# Side-chain replacements in a minibinder against the fluoride channel FluC

The starting design was an 85-residue minibinder with three helices, set against a largely helical, hydrophobic face of FluC, a fluoride-specific ion channel from Planctomycetota.

Target sequence: MNSMNVMNSGLHWLLLACAGAVGTLLRAGCNHLSVRYLGSGFPWATLGVNVLGSFAFGAIIGLSRSRDAMPIAVEKILLVGLLGGFTTFSSFAFQSFEMLENGRPLTGIAYILGTNIATLLAIWGGLRLFGG

Starting design: MDLIKLIKEVIKALKEIKKIAISGTNNKEDRKQAKIVLQLEIKILKIILKIIEKVDKKTKVDTKNKTIKKKKKKIKEIKKEILFW

Backbone model:
């Protein structure tokens, strides 16, 4: 009993860490593409990953609740690992602070309010579209 | 190490982790779950890798063409000056 539980627990820890690494690399890729296409004047990548991540979070919860579609362990790996690494609050907070302190207070306020409203609507939308 | 090379190395590592996890896991349900999760993770990285590589290839071509165009413009201006003297 205990040795099988330890092996199962170890596997789930490994999968969680792998998912976190993948999420982080996906965010890094989004940032690379955003700088290339949209420039570095506004944090479009951070906005995008946080909104898309919030939508995906709501969608995964909606699918899990309405269909019993995945085990709790897989749900946690995706929500905490993958989407946890894909989204970032620390980058959002620093970018907001930088805008407020460096001559762009209206842009900073718009970014703070816009991110919060968009992510809340995104998670709600994902839950509604994929929930029962 | 650049981003493309790092993503490629992580894909290789995930493929090896998948082999080890599948062969080393005796519970059938845990083995199925690990396979699905790791296959999804590899697919996600492959997709973003292809997009980044396509974009970076276009950027290198555009930069090279801009440089050539600037050199041609400079040569044309020099030829005009020579003709006036």

From the binder's first helix, Leu3 lay against target Ala28 and His32, Leu6 and Val10 against target Leu25, and Leu14 and Ile17 against target Cys18. The second helix ran the length of the site. At one end, binder Gln33 and Val37 met target Val74. In the middle, binder Glu41 hydrogen-bonded to the backbone of target Ala19, while binder Ile44, Leu45 and Ile48 covered the patch around target Val22 and Leu26. At the other end, binder Ile51, Ile52 and Val55 gathered around target Leu33, and binder Asp56 hydrogen-bonded to target His32.

All structures described here, and all gains, losses and ties, were computed rather than measured. Each variant was built on the running best, initially the starting design.

## L3Y/L45F

Compared with the running best, the binder carrying L3Y/L45F showed a large loss of predicted affinity. Binder Leu3 had rested on target Ala28 and His32, and binder Leu45 on target Val22. The variant could not be placed reliably, so its contacts were unknown. Aromatic rings may have been too bulky between the helices, though either replacement could have been responsible.

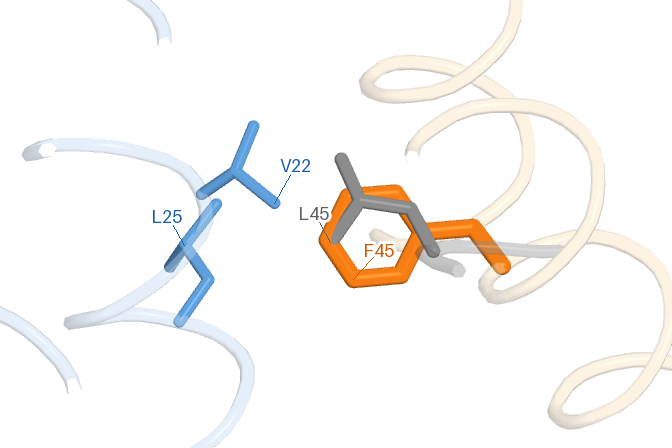
L45F laid onto the earlier design's pose, with the old side chain in gray, the new one in orange, and target Val22 and Leu25 in blue. The close-ups each come from a single predicted structure, whose polar contacts are dashed; some don't hold up in repeat predictions, and the text doesn't count them.

## I52T

The I52T replacement severely compromised modelled affinity. Binder Ile52 had fitted against target Gly29, His32 and Leu33, and with threonine no dependable pose emerged. Glycine leaves a hollow on a helix surface that a neighboring side chain can fill. Threonine is branched like isoleucine but smaller and more polar, and probably filled it poorly.

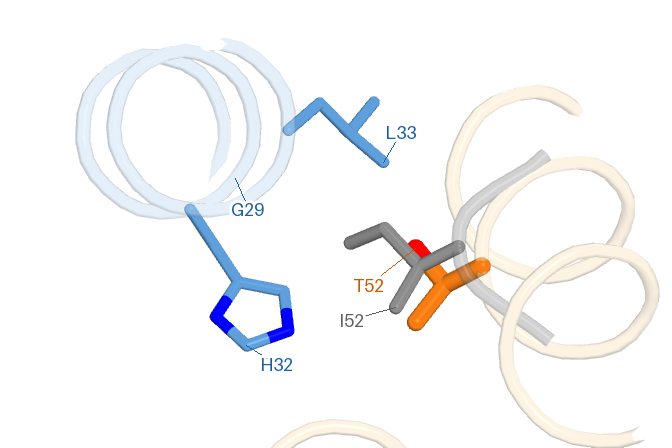
I52T beside target Gly29, His32 and Leu33.

## L6Q/E41Q

For the L6Q/E41Q variant, predicted affinity fell steeply relative to the running best. Binder Leu6 had touched target Leu25, while binder Glu41 had lain across target Cys18, Ala19 and Val22, bonding to the Ala19 backbone. The new binding geometry was uncertain. Making a hydrophobic contact polar, or exchanging the carboxylate for an amide, could each have done the damage.

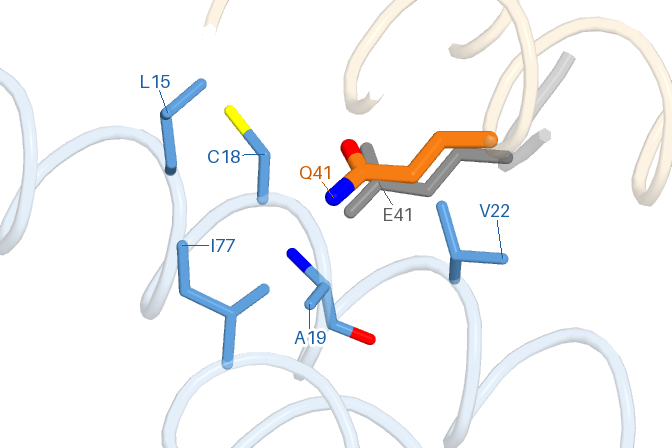
E41Q with target Cys18, Ala19 and Val22 among its neighbors.

## V37I

In the calculations, V37I appeared neutral for binding. Binder Val37 had contacted target Val74, and isoleucine kept that contact while extending to target Ile77. There seemed to be room for an extra carbon but no clear reward for it, and the starting design remained the running best.

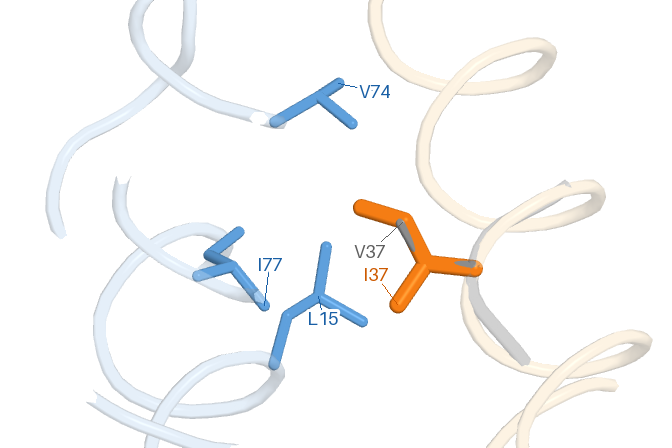
V37I near target Leu15, Val74 and Ile77.

## Q33L/I52Q

Taken as a pair, Q33L/I52Q was predicted to disfavor binding. Binder Gln33 had sat against target Pro71 and Val74, and binder Ile52 over target Gly29. The variant gave no trustworthy pose. A polar residue at binder position 52 again accompanied a loss, suggesting a need for hydrocarbon there, although the share due to Q33L was unknown.

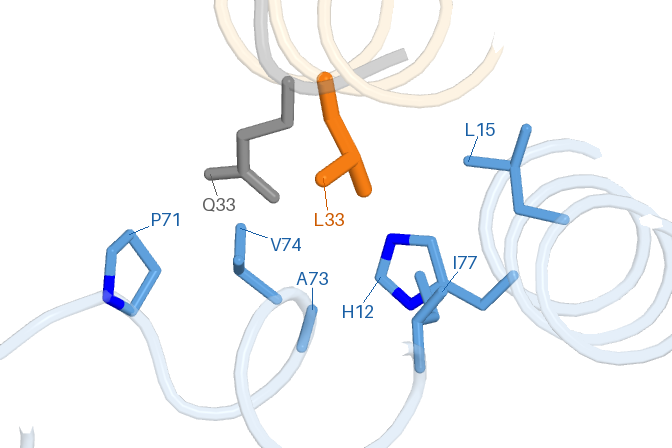
Q33L near target Pro71, Ala73, Val74 and Ile77.

## I44L

After I44L, the binder showed a large gain in computed affinity over the running best. Binder Leu44 contacted target Leu26 just as isoleucine had, and its neighbor, binder Leu45, now reached Leu26 as well. Leucine has the same size as isoleucine but branches farther from the backbone and is more at home in a helix, which may have let this stretch settle more snugly. I44L was carried forward in the new running best.

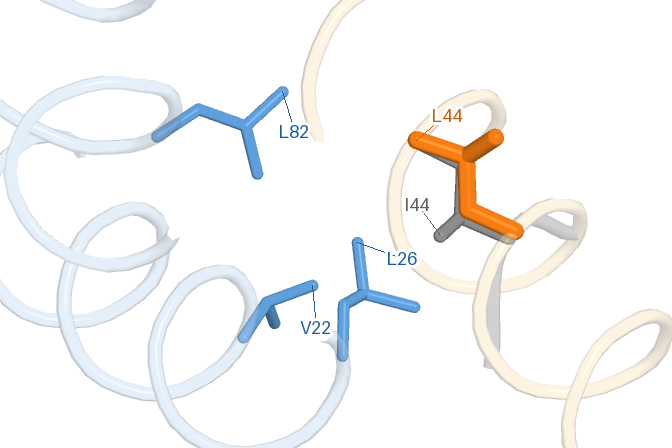
I44L with target Val22, Leu26 and Leu82.

## V55M/D56P

Compared with the running best, the binder carrying V55M/D56P lost predicted affinity. Binder Val55 had touched target Leu33, Arg36 and Tyr37, whereas methionine kept only Tyr37. In the running best, binder Asp56 formed a hydrogen bond to target His32 and a salt bridge with target Arg36. Proline gave these up for a backbone hydrogen bond to target Tyr37.

Binder Ile52 also parted from target Gly29, and binder Thr59 from target Arg36. Proline's lack of charge and its tendency to distort helices offered a plausible explanation, but it was not tested alone.

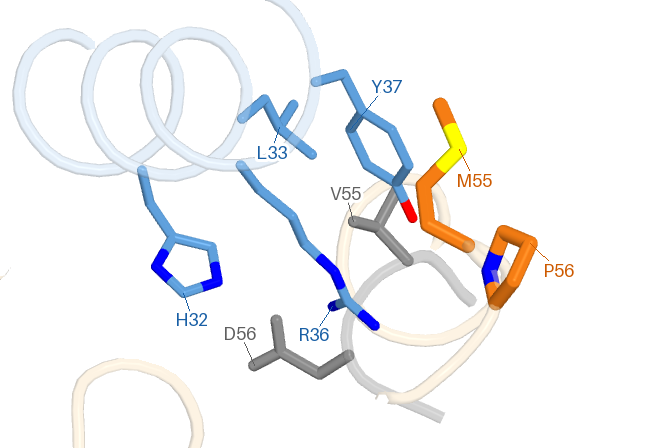
V55M/D56P beside target His32, Leu33, Arg36 and Tyr37.

## D30N/L45F

The D30N/L45F replacements sharply reduced expected affinity. Binder Asp30 had contacted target Leu11, and binder Leu45 had been nestled among target Val22, Leu25 and Leu26. How the variant sat was unresolved. Both variants containing Phe45 had now fared badly, hinting that the ring crowded this site, though each had also carried another replacement.

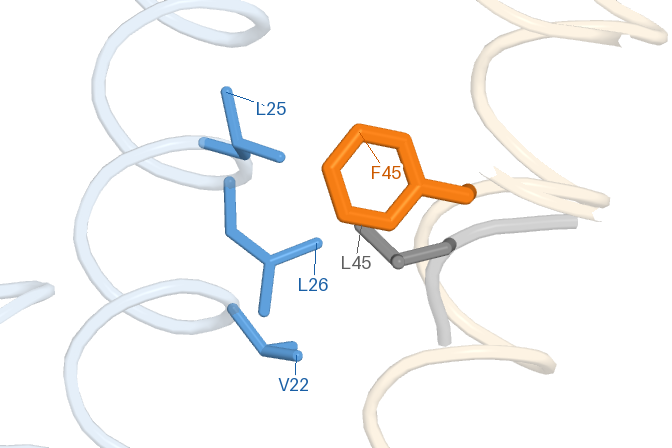
L45F laid onto the earlier design's pose, with target Val22, Leu25 and Leu26.

## E41M/L44R

For the E41M/L44R variant, modelled affinity dropped far below that of the running best, and no reliable complex emerged. Methionine could not reproduce the hydrogen bond from binder Glu41 to the backbone of target Ala19. Arginine put a charge where binder Leu44 had met the nonpolar target Leu26. Either change might have been enough to unsettle the center of the interface.

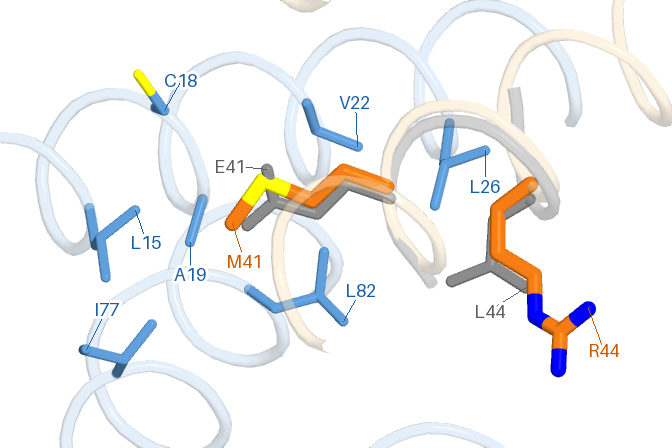
E41M/L44R facing target Cys18, Ala19, Val22 and Leu26.

## L14V/A34L

In the calculations, L14V/A34L appeared to compromise binding badly. Binder Leu14 had spanned target Cys18 and Val22, but the shorter valine reached only Cys18. Binder Leu34 touched target Leu15, as alanine had.

New contacts appeared elsewhere, from binder Ala21, Val37 and Glu81 to target Leu15, Leu78 and His32, respectively. However, binder Glu41 lost its hydrogen bond to target Ala19, and binder Asp30 and Thr59 left target Leu11 and Arg36. Such scattered changes suggested that the whole binder had shifted into a poorer fit.

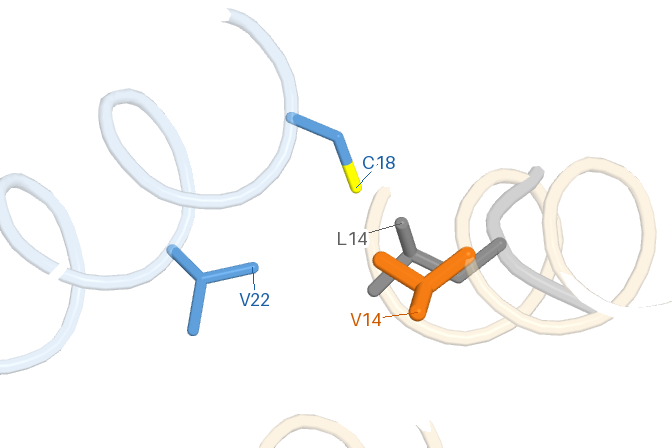
L14V beside target Cys18 and Val22.

## N27Y

Taken on its own, N27Y was predicted to disfavor binding strongly. Binder Asn27 lay in a loop and had no persistent contact with the target, and the tyrosine variant could not be positioned with confidence. The contacts did not explain the loss. Asparagine often supports tight turns, so the loop's shape may have suffered.

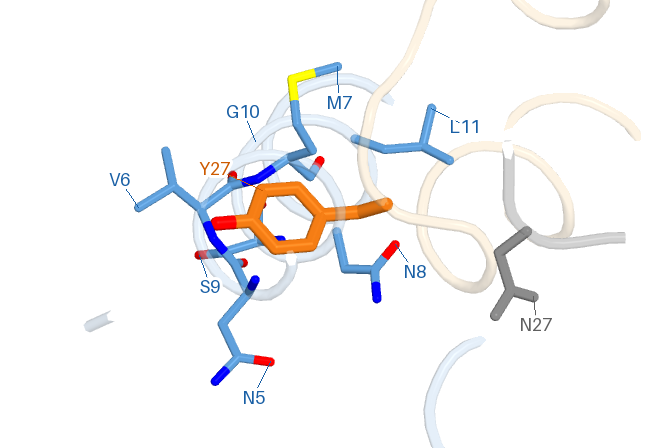
N27Y laid onto the earlier design's pose, with target residues Asn5 through Leu11.

## V37I/T59V

After V37I/T59V, the binder was about level with the running best in computed affinity. Binder Ile37 again added target Ile77 to its contact with target Val74. Binder Thr59 had leaned on target Arg36, which valine only grazed. Since V37I had been neutral earlier, both effects were probably small. Neither replacement was kept.

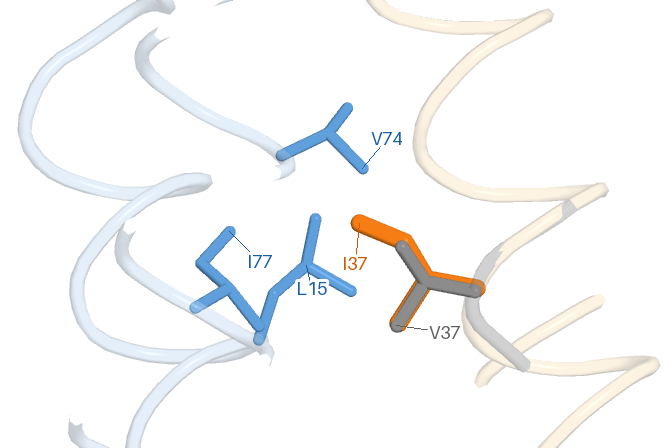
V37I with target Leu15, Val74 and Ile77.

## A21Y/L38I

Compared with the running best, the binder carrying A21Y/L38I showed a heavy loss of predicted affinity. Binder Ala21 had just brushed target Leu11, and binder Leu38 had rested on target Leu15. No convincing pose was found for the variant. Tyrosine may have lacked room, or isoleucine's branching near the backbone may have spoiled the fit at binder position 38.

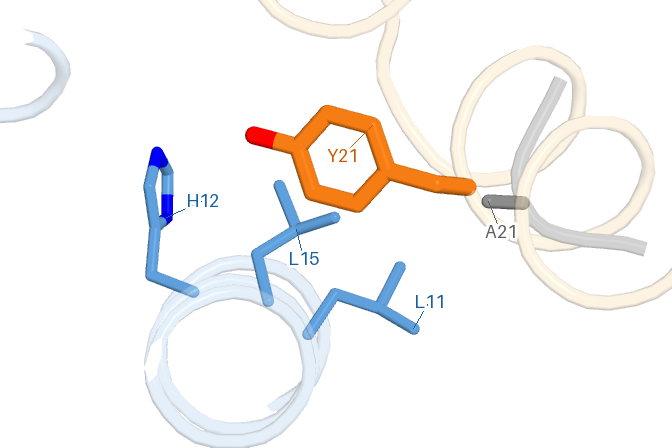
A21Y near target Leu11, His12 and Leu15.

## L14S/I17V

The L14S/I17V replacements greatly weakened modelled affinity. Binder Leu14 had covered target Cys18 and Val22, and binder Ile17 had covered target Leu14 and Cys18. The variant's placement was uncertain, but both replacements removed hydrocarbon from the same patch. Together with L14V/A34L, this suggested that the first helix needed its larger side chains to reach the target.

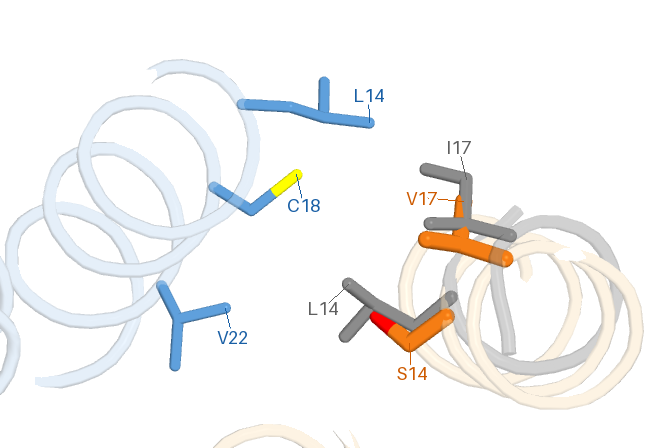
L14S/I17V opposite target Leu14, Cys18 and Val22.

## I75N/W85Q

For the I75N/W85Q variant, predicted affinity rose relative to the running best. Binder position 75 lay in the third helix and position 85 at the end of the chain, and neither held a consistent target contact before or after the change. The contacts therefore left the gain unexplained. Both replacements joined I44L in the running best.

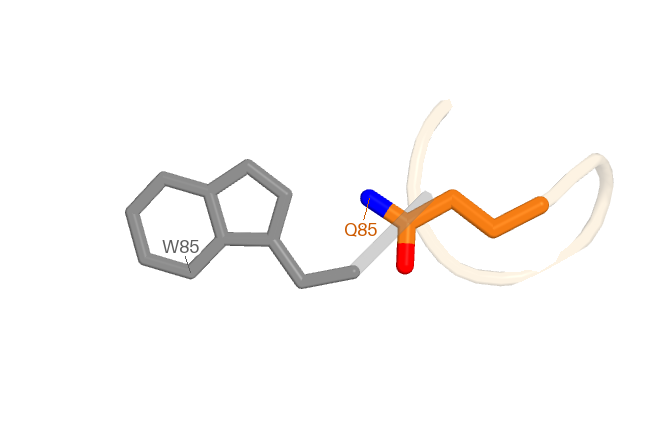
W85Q, with the old binder laid onto the new pose and no target residue close enough to draw.

## I78A

In the calculations, I78A appeared to leave binding unchanged. Neither isoleucine nor alanine at this position in the binder's third helix engaged the target steadily, which was consistent with the neutral result. The replacement was not retained.

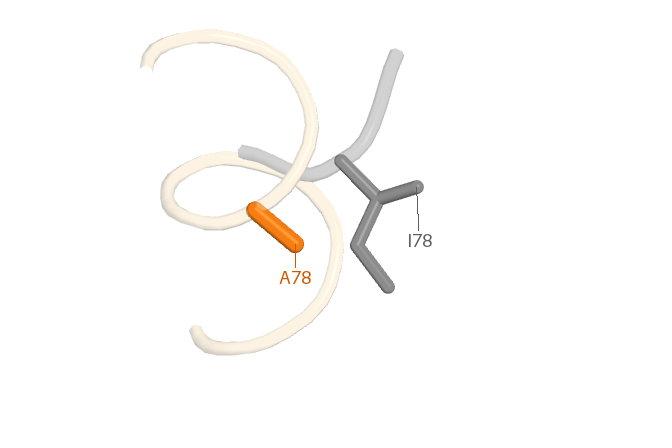
I78A, with the old binder laid onto the new pose and no target residue within drawing range.

## I82Y

Taken on its own, I82Y was predicted to be binding-neutral. Binder Ile82, a helical turn farther along, had no lasting target contact, and tyrosine gained none. Its ring and hydroxyl apparently found nothing useful to meet, and the running best stayed as it was.

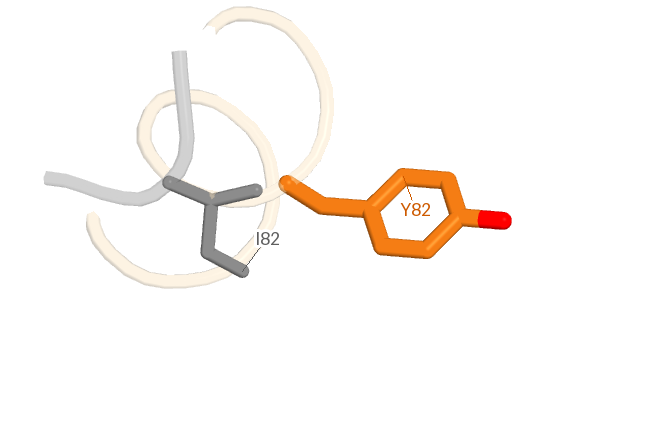
I82Y, with the old binder laid onto the new pose and no target residue near enough to show.

## Q33W/V55A

After Q33W/V55A, the binder showed a gain in computed affinity over the running best. Binder Gln33 had touched target Met7, Pro71 and Val74, and tryptophan kept the latter two while exchanging Met7 for Met70. Binder Val37 no longer met target Val74. At the far end, binder Ala55 retained target Tyr37 but gave up valine's contacts with target Leu33 and Arg36.

A broad indole ring plausibly suited the nonpolar methionine and proline of the target loop. Alanine's preference for helices could also have helped, so neither replacement could be credited alone. Both were carried forward.

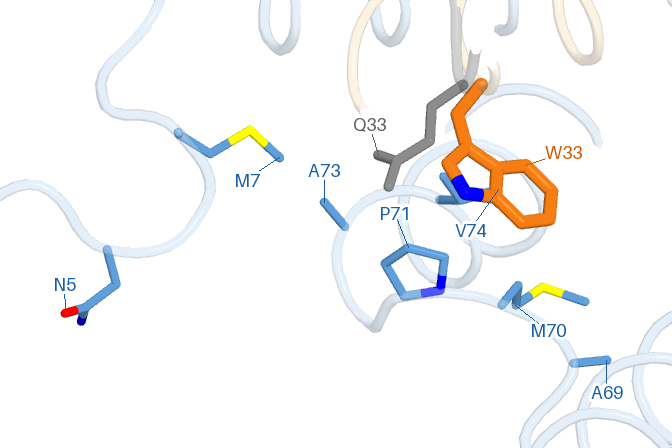
Q33W near target Met7, Met70, Pro71 and Val74.

## E29Q/L44Y

Compared with the running best, the binder carrying E29Q/L44Y showed a large loss of expected affinity. Binder Glu29 had skimmed target Pro71, and glutamine made no regular contact. Binder Tyr44 still lay on target Leu26, but the distant salt bridge between binder Asp56 and target Arg36 disappeared. The larger ring may have levered the helix out of place, although E29Q could not be ruled out. The variant was dropped.

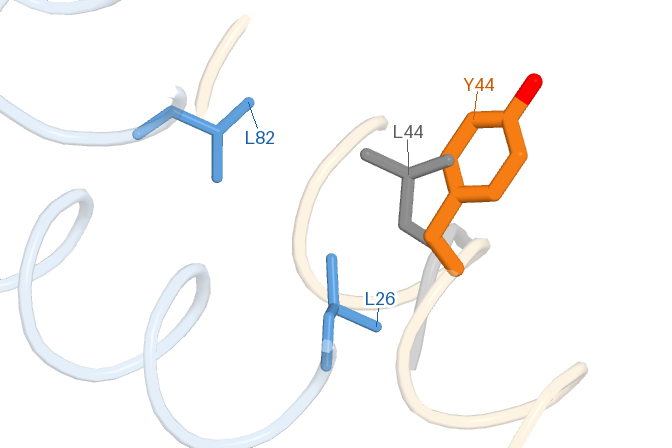
L44Y beside target Leu26 and Leu82.

## The resulting design

The best design overall carried Q33W/I44L/V55A/I75N/W85Q and was predicted to bind far better than the starting design.

Final sequence: MDLIKLIKEVIKALKEIKKIAISGTNNKEDRKWAKIVLQLEIKLLKIILKIIEKADKKTKVDTKNKTIKKKKKKNKEIKKEILFQ

Its interface was modelled with confidence and extended beyond the first two helices. Binder Glu81 hydrogen-bonded to target His32, and binder Phe84 met target Ser40. Binder Gln85, which had lacked a steady partner when introduced, now touched target Ala28 and made a backbone hydrogen bond to target Ser91.

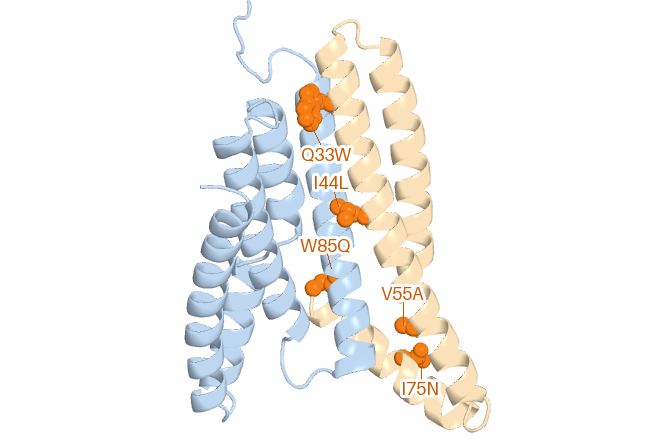
The whole final complex, with the target in pale blue, the binder in pale orange, and side chains that differ from the start as orange spheres.

## What this target wants from a binder

The predictions favored a closely fitted aliphatic core: binder Leu14 and Ile17 over target Cys18, binder Leu44, Leu45 and Ile48 around target Val22 and Leu26, and binder Ile52 over target Gly29. Single replacements gave the clearest evidence, supporting leucine over isoleucine at binder position 44 and isoleucine over threonine at 52.

The favored designs also kept binder Glu41 at the backbone of target Ala19 and binder Asp56 beside target His32 and Arg36. Tryptophan at binder position 33, against target Met70 and Pro71, was favored together with alanine at 55, as was the polar pair of binder Asn75 and Gln85.

The predictions argued against replacing binder loop residue Asn27 with tyrosine and against polar residues at binder position 52. On the weaker evidence of paired replacements, they also disfavored aromatic rings at binder positions 44 and 45, a charge at 44, shorter side chains at 14, loss of the glutamate at 41, and proline at 56.